User: The target is a DUF1868 domain-containing protein from Rubrobacteraceae.

Target sequence: MRSSEEQRAMKLRETHRVKVARNEVRASPLWAQPCLAYNVQIELARTTRSSLEKIQQSLKQAEPNLLVCPQKTLHVSLAWLVAVHASYPVPKDSLWERHAEEWTMELTGIAAESTPFRITYEHVVATDSAVIALARPAEPVNRIREMIRERLRLPSETRNEADLVHTTLFRYSGRLSDPEKFLAMLEEDMSAEATAEVDELVVSRELVYPSLEAEVLARLPLASR

Starting minibinder sequence: MEREYENATLEEIEEILDDEDDYTKIYNFLGELFKSGKISQDEFFKYAYKYSKGDSSFFIDFN

The two are predicted to dock like this:
């Protein structure tokens, strides 16, 4: 019997399968370009990153044109505070400076009210924009996301609507060389049961897309045992 | 290419975007305009968001 998250992963895979098979993928034009964002993330431990890296190595051999997200950048995104893709009526650094103390205080409280938990990566999915590893359970992550949306007074331009729990493994540089072979490889059930312990929230300032250069601004521990 | 994108105004670019229904084609067109220097990074994001029409996969691109 499949969980609701397994059913979602299967639906996501089928929805994007047709586009990927037709080589209808979105290239990442901002790869390695300067940018600016302020994000809340889950940072992955080295053992988790090493497990995901094995998946990356296998898929890169099959599709050499993929842009590999470096091991040090692998994360789970919780929320945008100042989004890379949004436009604001003031400069992004000014917006952050105006809210930094308030937002950090609220996030510290949210972290302190949240019990540490574990997520498990079970599925790798090719979307038309990225190759992602899906994790579960989503509920404890989405609870934190809901608390962020409810308690932080984020600008209306900062949209936080995601409910997937995932880590981006690759982005596309252009058309795939052999999209059907690539999809067949993913469908051979590339299951690496990687786990991640979530025991802190990380506030980061992204300087080179995608997180190729970033600064950790705060580490906010979740509730003690 | 049947169109002269080198000399296209932003207004002409918007007409091209408005005539296309396939977001993948729109996104990749915008990407080429950005890489060639025809539009800024802010303009790229503005148009990518506008034509995404709230598609949740848009946020995966930036996550």
């Amino acid at each position: 019997m499949r969980s609701s998250e397994e059913q979602r992963a299967m639906k996501l895979r089928e929805t994007h399968r047709v586009k990927v098979a037709r080589n209808e993928v979105r290239a990442s034009p901002l790869w390695a370009q300067p940018c600016l964002a302020y994000n809340v993330q889950i940072e992955l431990a080295r053992t988790t990153r090493s497990s995901l890296e094995k998946i990356q190595q296998s898929l890169k051999q099959a599709e050499p044109n993929l842009l590999v997200c470096p091991q040090k950048t692998l994360h789970v995104s919780l929320a945008w505070l100042v989004a890379v893709h949004a436009s604001y009526p003031v400069p992004k650094d000014s917006l952050w400076e105006r809210h930094a103390e308030e937002w950090t205080m609220e996030l510290t409280g949210i972290a302190a009210e949240s019990t540490p938990f574990r997520i498990t990566y079970e599925h790798v999915v090719a979307t038309d924009s990225a190759v992602i590893a899906l994790a579960r359970p989503a509920e404890p992550v989405n609870r934190i996301r809901e608390m962020i949306r409810e308690r932080l007074r984020l600008p209306s331009e900062t949209r936080n609507e995601a409910d997937l729990v995932h880590t981006t493994l690759f982005r596309y540089s252009g058309r795939l060389s052999d999209p059907e072979k690539f999809l067949a490889m993913l469908e051979e059930d590339m299951s690496a049961e990687a786990t991640a312990e979530v025991d802190e929230l990380v506030v980061s300032r992204e300087l080179v897309y995608p997180s190729l250069e970033a600064e950790v601004l705060a580490r906010l521990p979740l509730a003690s045992r | 290419m049947e169109r002269e994108y080198e000399n296209a105004t932003l207004e002409e670019i918007e007409e091209i975007l408005d005539d296309e229904d396939d977001y993948t084609k729109i996104y990749n067109f915008l990407g080429e305009l950005f890489k060639s220097g025809k539009i800024s990074q802010d303009e790229f994001f503005k148009y990518a968001y506008k034509y995404s029409k709230g598609d949740s996969s848009f946020f995966i691109d930036f996550n």

Model: All structures and binding effects here are computed predictions, and none is a measurement.

User: Do D22I, Y27H and F58Y together reduce the binder's binding to the target?

Model: Yes, they are predicted to reduce it. I22 removes a negative charge near the target's E24, but makes no steady contact. H27 keeps the target's R26 and hydrogen-bonds to the A27 backbone, yet gives up packing on P29, while Y58 leaves the target's H85. Lost packing may explain the drop, though no single change can be blamed.

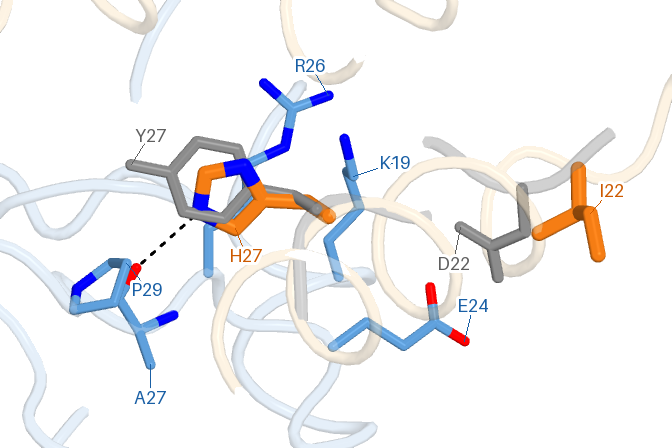
Y27H and D22I near the target's E24, R26, A27 and P29, with old side chains gray, new ones orange and target residues blue. Dashes in these pictures mark polar contacts in a single prediction; the text counts only contacts that most of the models share.

User: Is the F58M mutant a better binder than the parent?

Model: No, they are predicted to be on par. F58 rests on the target's H85, whereas methionine finds no steady partner, so that ring contact seems dispensable here. The parent stays.

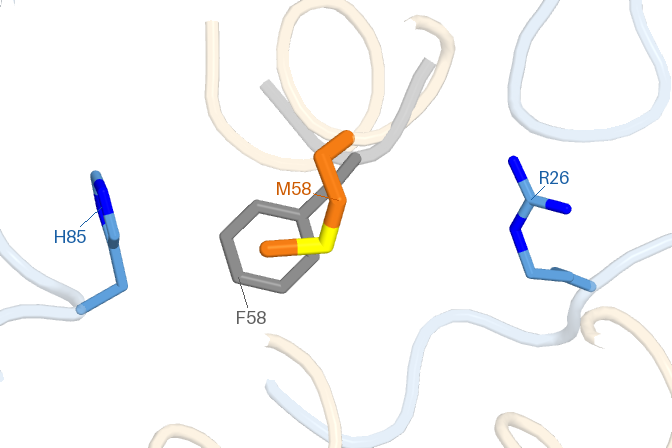
F58M with the target's R26 and H85.

User: In what direction, if any, would Y27D, F58I and N63W move binding?

Model: Downward, in the prediction. D27 forms a salt bridge with the target's R26 but loses P29, and I58 shifts from H85 to R26 and S129. The bulky W63 packs on the target's N39, S77, A79 and W80, losing asparagine's contacts with H166 and R171. The new contacts apparently do not make up for the old.

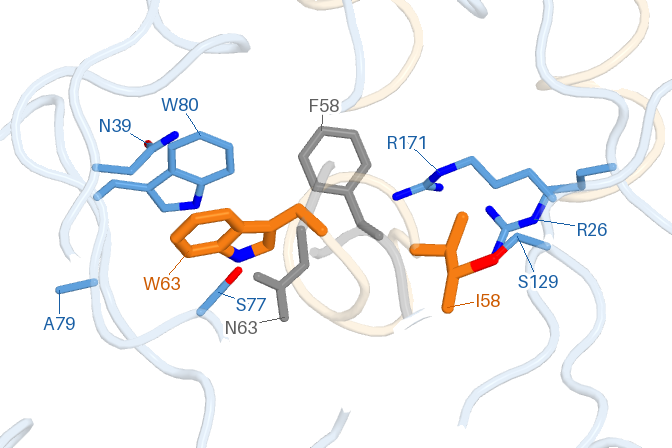
N63W and F58I with the target's R26, N39, S77, A79, W80 and S129.

User: Is a mutant with F44Y, F45L and N63D going to bind worse?

Model: Yes, the model expects worse. Y44 keeps its packing on the target's P29 and L30, but the smaller L45 retains H85 while losing L30 and V84. D63 lies against the target's H75 and W80 without asparagine's hydrogen bonds. Thinner hydrophobic packing is a plausible cause, though this mutant cannot separate the changes.

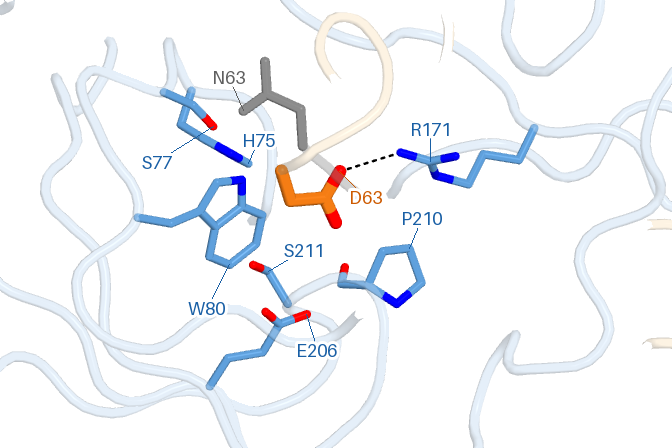
N63D with the target's H75, S77, W80 and R171.

User: What is your best estimate: does N63Y strengthen, weaken or preserve binding?

Model: Preserves it, by this prediction. Tyrosine keeps the target's S77 and W80 and trades H166 and R171 for A162 and a hydrogen bond to N160. The binder's last position seems to have room for a ring, without profiting from it.

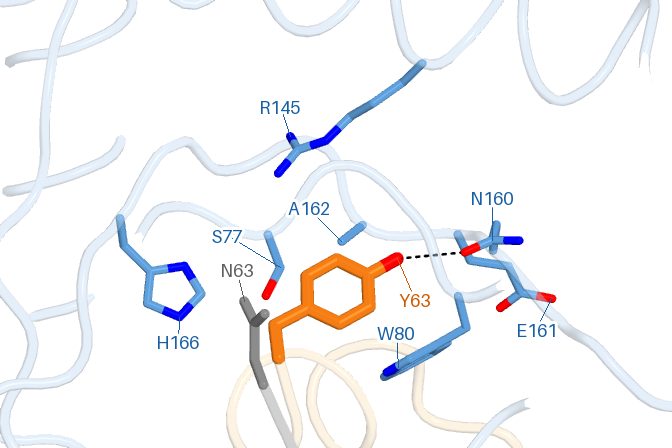
N63Y with the target's S77, W80, N160, A162 and H166.

User: Does K35I reduce binding?

Model: No, predicted binding holds. Lysine and isoleucine both lean on the target's P29, suggesting that this contact needs only some hydrocarbon and no charge.

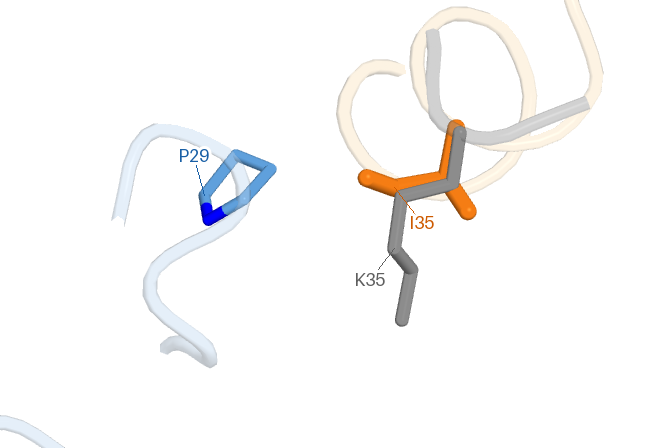
K35I with the target's P29.

User: Is N63D alone a better binder than the parent?

Model: No, the two are modelled as on par. Aspartate gives up the target's S77 and W80 for a salt bridge with R171 and hydrogen bonds to H75, H166 and T168. This looks like an even exchange, and it points toward F44Y or F45L in the earlier loss.

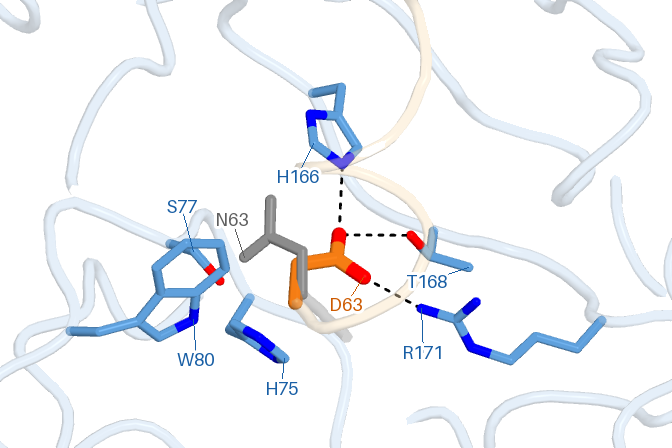
N63D with the target's H75, S77, W80, H166, T168 and R171.

User: Which way, if any, would T24D move binding?

Model: Far downward, according to the prediction. T24 hydrogen-bonds to the target's K19 and packs along E24, V25 and R26. Aspartate gains salt bridges with K19 and R26, but loses the packing on E24 and V25 and sits near the negatively charged D128. The binder's Y27 also leaves the target's P29. Repulsion and the poorer fit probably outweigh the salt bridges.

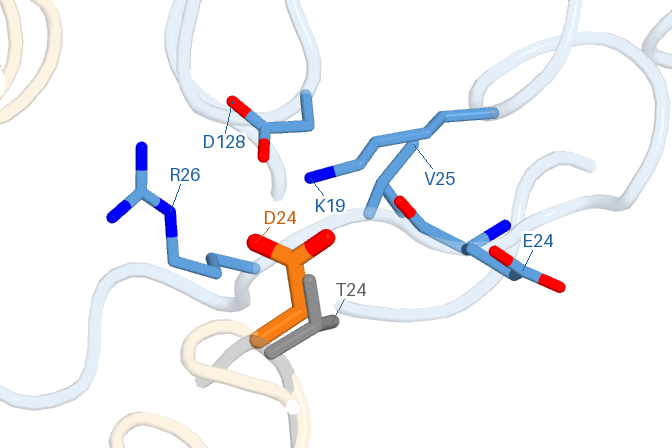
T24D with the target's K19, E24, V25, R26 and D128.

User: Is the Y49E mutant going to bind worse?

Model: No, it is predicted to bind better, and it becomes the parent. Y49 packs against and hydrogen-bonds to the target's R159, whereas glutamate only grazes H85, A86 and R159. An acid suits an arginine's neighborhood, but these light contacts hardly explain the gain. It may come from the binder's nearby loop, where D55 now forms a salt bridge with the target's R26 and S57 hydrogen-bonds to H16 and D128.

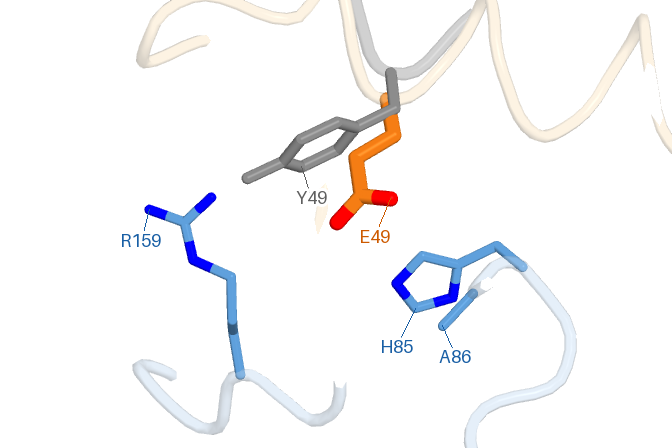
Y49E with the target's H85, A86 and R159.

User: Would you estimate that D61N strengthens, weakens or preserves binding?

Model: Preserves it, as computed, so it is not kept. Asparagine loses the salt bridge with the target's R26 and the hydrogen bonds to S129, but still packs on S129 and keeps the backbone bonds to R171 and Y209. The charge therefore seems optional.

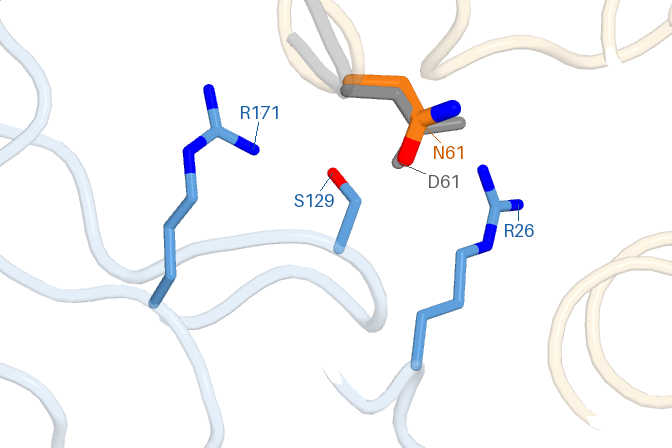
D61N with the target's R26, S129 and R171.

User: Does S57T reduce binding?

Model: No, binding is expected to hold, and the parent stays. Serine hydrogen-bonds to the target's H16 and D128. Threonine, with its extra methyl, packs on H16 and bonds to R26 instead, apparently an even trade.

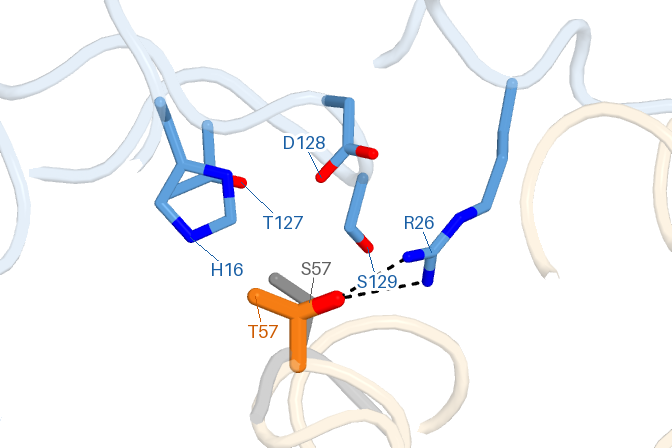
S57T with the target's H16, R26, T127, D128 and S129.

User: Is the S56P mutant a better binder than the parent?

Model: No, it is predicted to be poorer. S56 only brushes the target's H16, and proline makes no steady contact. Its rigid ring may reshape the loop, since the binder's D55 switches from the target's R26 to K19 and S57 loses its bond to H16.

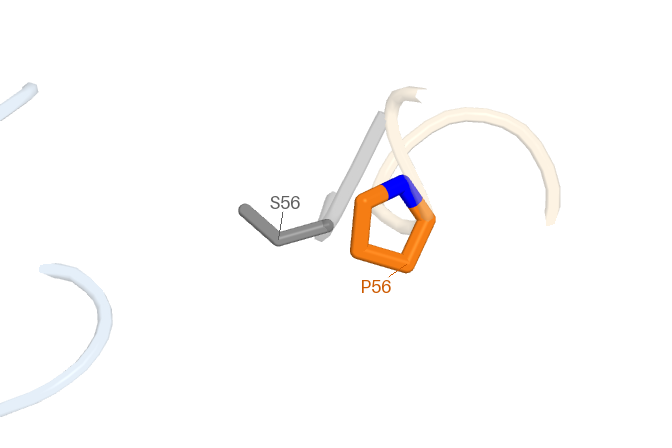
S56P, with the old binder laid onto the new pose and no target residue close enough to draw.

User: In what direction, if any, would N63D move binding now that the parent has E49?

Model: Downward, the model says. Here N63 hydrogen-bonds to the target's S77 and W80. Aspartate keeps W80 packing and a backbone bond to S77, but lies near the acidic E206, without the R171 salt bridge it made before. The binder's T24 also loses the target's R26 and D128. The effect of this charge seems to depend on where the tail settles.

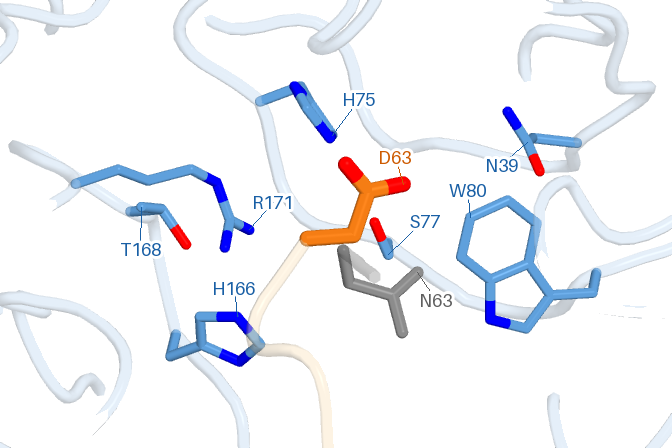
N63D with the target's H75, S77, W80, H166 and R171.

User: Is a mutant combining S57T, F58Y and D61N going to bind worse?

Model: No, the prediction is better, and all three changes carry forward. T57 packs on the target's H16 and T127 and hydrogen-bonds to R26, D128 and S129. Where F58 touched only the target's H85, Y58 hydrogen-bonds to it and also packs on W80 and R159. N61 replaces the R26 salt bridge with a hydrogen bond. S57T and D61N were each neutral alone, and F58Y was part of a weaker mutant, so the gain may need the combination.

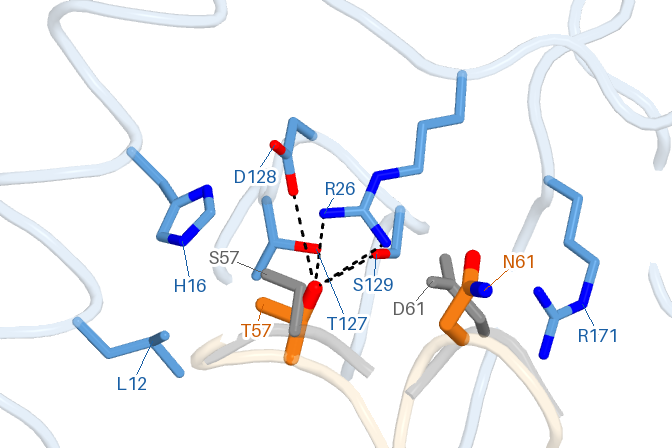
D61N and S57T with the target's H16, R26, T127, D128, S129 and R171.

User: By your estimate, does F59L strengthen, weaken or preserve binding?

Model: Weakens it, by this prediction. In the new parent, F59 packs among the target's S77, W80, A162 and H166, while leucine reaches only W80. The binder's Y58 also loses that tryptophan. A broad, flat ring probably fills this site better than a branched chain.

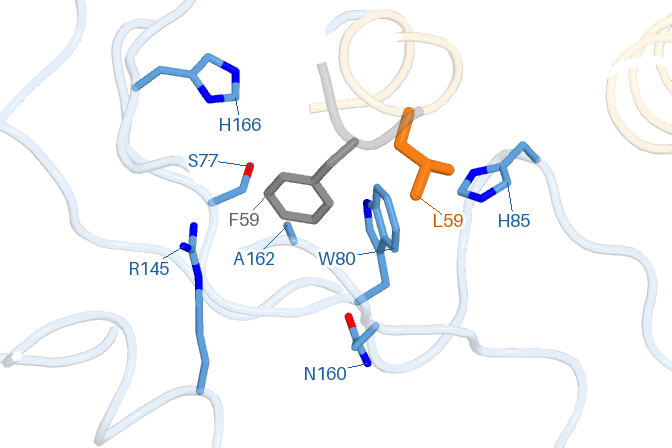
F59L with the target's S77, W80, A162 and H166.

User: Do I60Y, N61L and N63D together reduce binding?

Model: Yes, they reduce predicted binding. Y60 moves from the target's I132 and H166 to A162 and L164, losing a backbone bond to R171. L61 keeps its own R171 bond but loses R26, S129 and Y209. D63 swaps hydrogen bonds to the target's H75 and S77 for packing on S77 and H166. The thinned polar network likely matters, though each change's share is unclear.

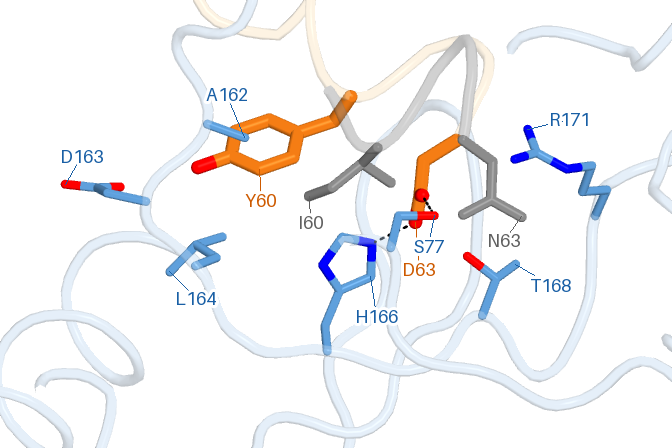
N63D and I60Y with the target's S77, A162, L164, H166 and R171.

User: Is the F62Y mutant a better binder than the parent?

Model: No, it is modelled as poorer. F62 packs on the target's W80 and H85, while tyrosine keeps H85 and trades W80 for V84. Its hydroxyl finds no hydrogen bond and may displace the ring. The binder's F45 also loses the target's Y209.

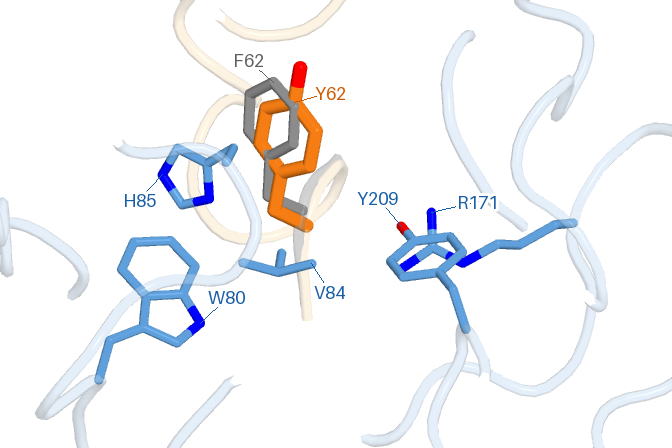
F62Y with the target's W80, V84, H85 and Y209.

User: Which design is best overall, and what does this target want?

Model: The best carries Y49E, S57T, F58Y and D61N. It is predicted to bind far better than the start, with a confidently modelled interface.

Final sequence: MEREYENATLEEIEEILDDEDDYTKIYNFLGELFKSGKISQDEFFKYAEKYSKGDSTYFINFN

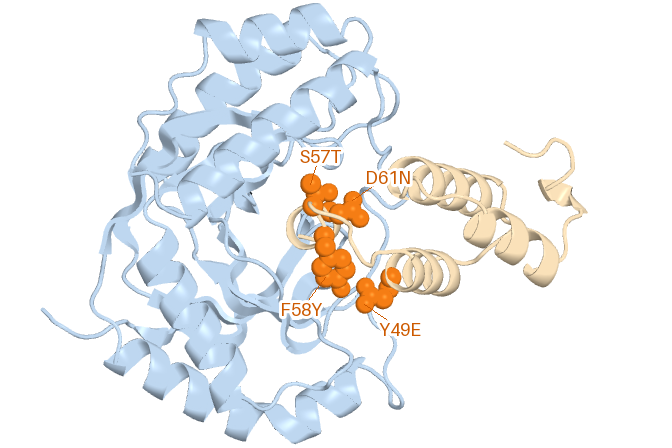
The whole final complex, with the target pale blue, the binder pale orange and side chains that differ from the start as orange spheres.

The predictions favor aromatic packing at the binder's end, with F59 and F62 against the target's W80, alongside Y58. The binder's F34, F44 and F45 cover the target's hydrophobic L30, and I60 meets I132 and H166, though none of these was changed alone.

Around the target's R26 and D128, the predictions favor neutral hydrogen-bonding side chains, as in the binder's T24, T57 and N61, with D55 supplying a salt bridge to R26. Glutamate is preferred over tyrosine at binder position 49, and in the final design it pairs with the target's R159. Position 35 accepts lysine or isoleucine, and nothing tried at 63 improves on asparagine.

The predictions argue most strongly against aspartate at binder position 24, and also against proline at 56, leucine at 59, tyrosine at 62 and, once E49 is present, aspartate at 63.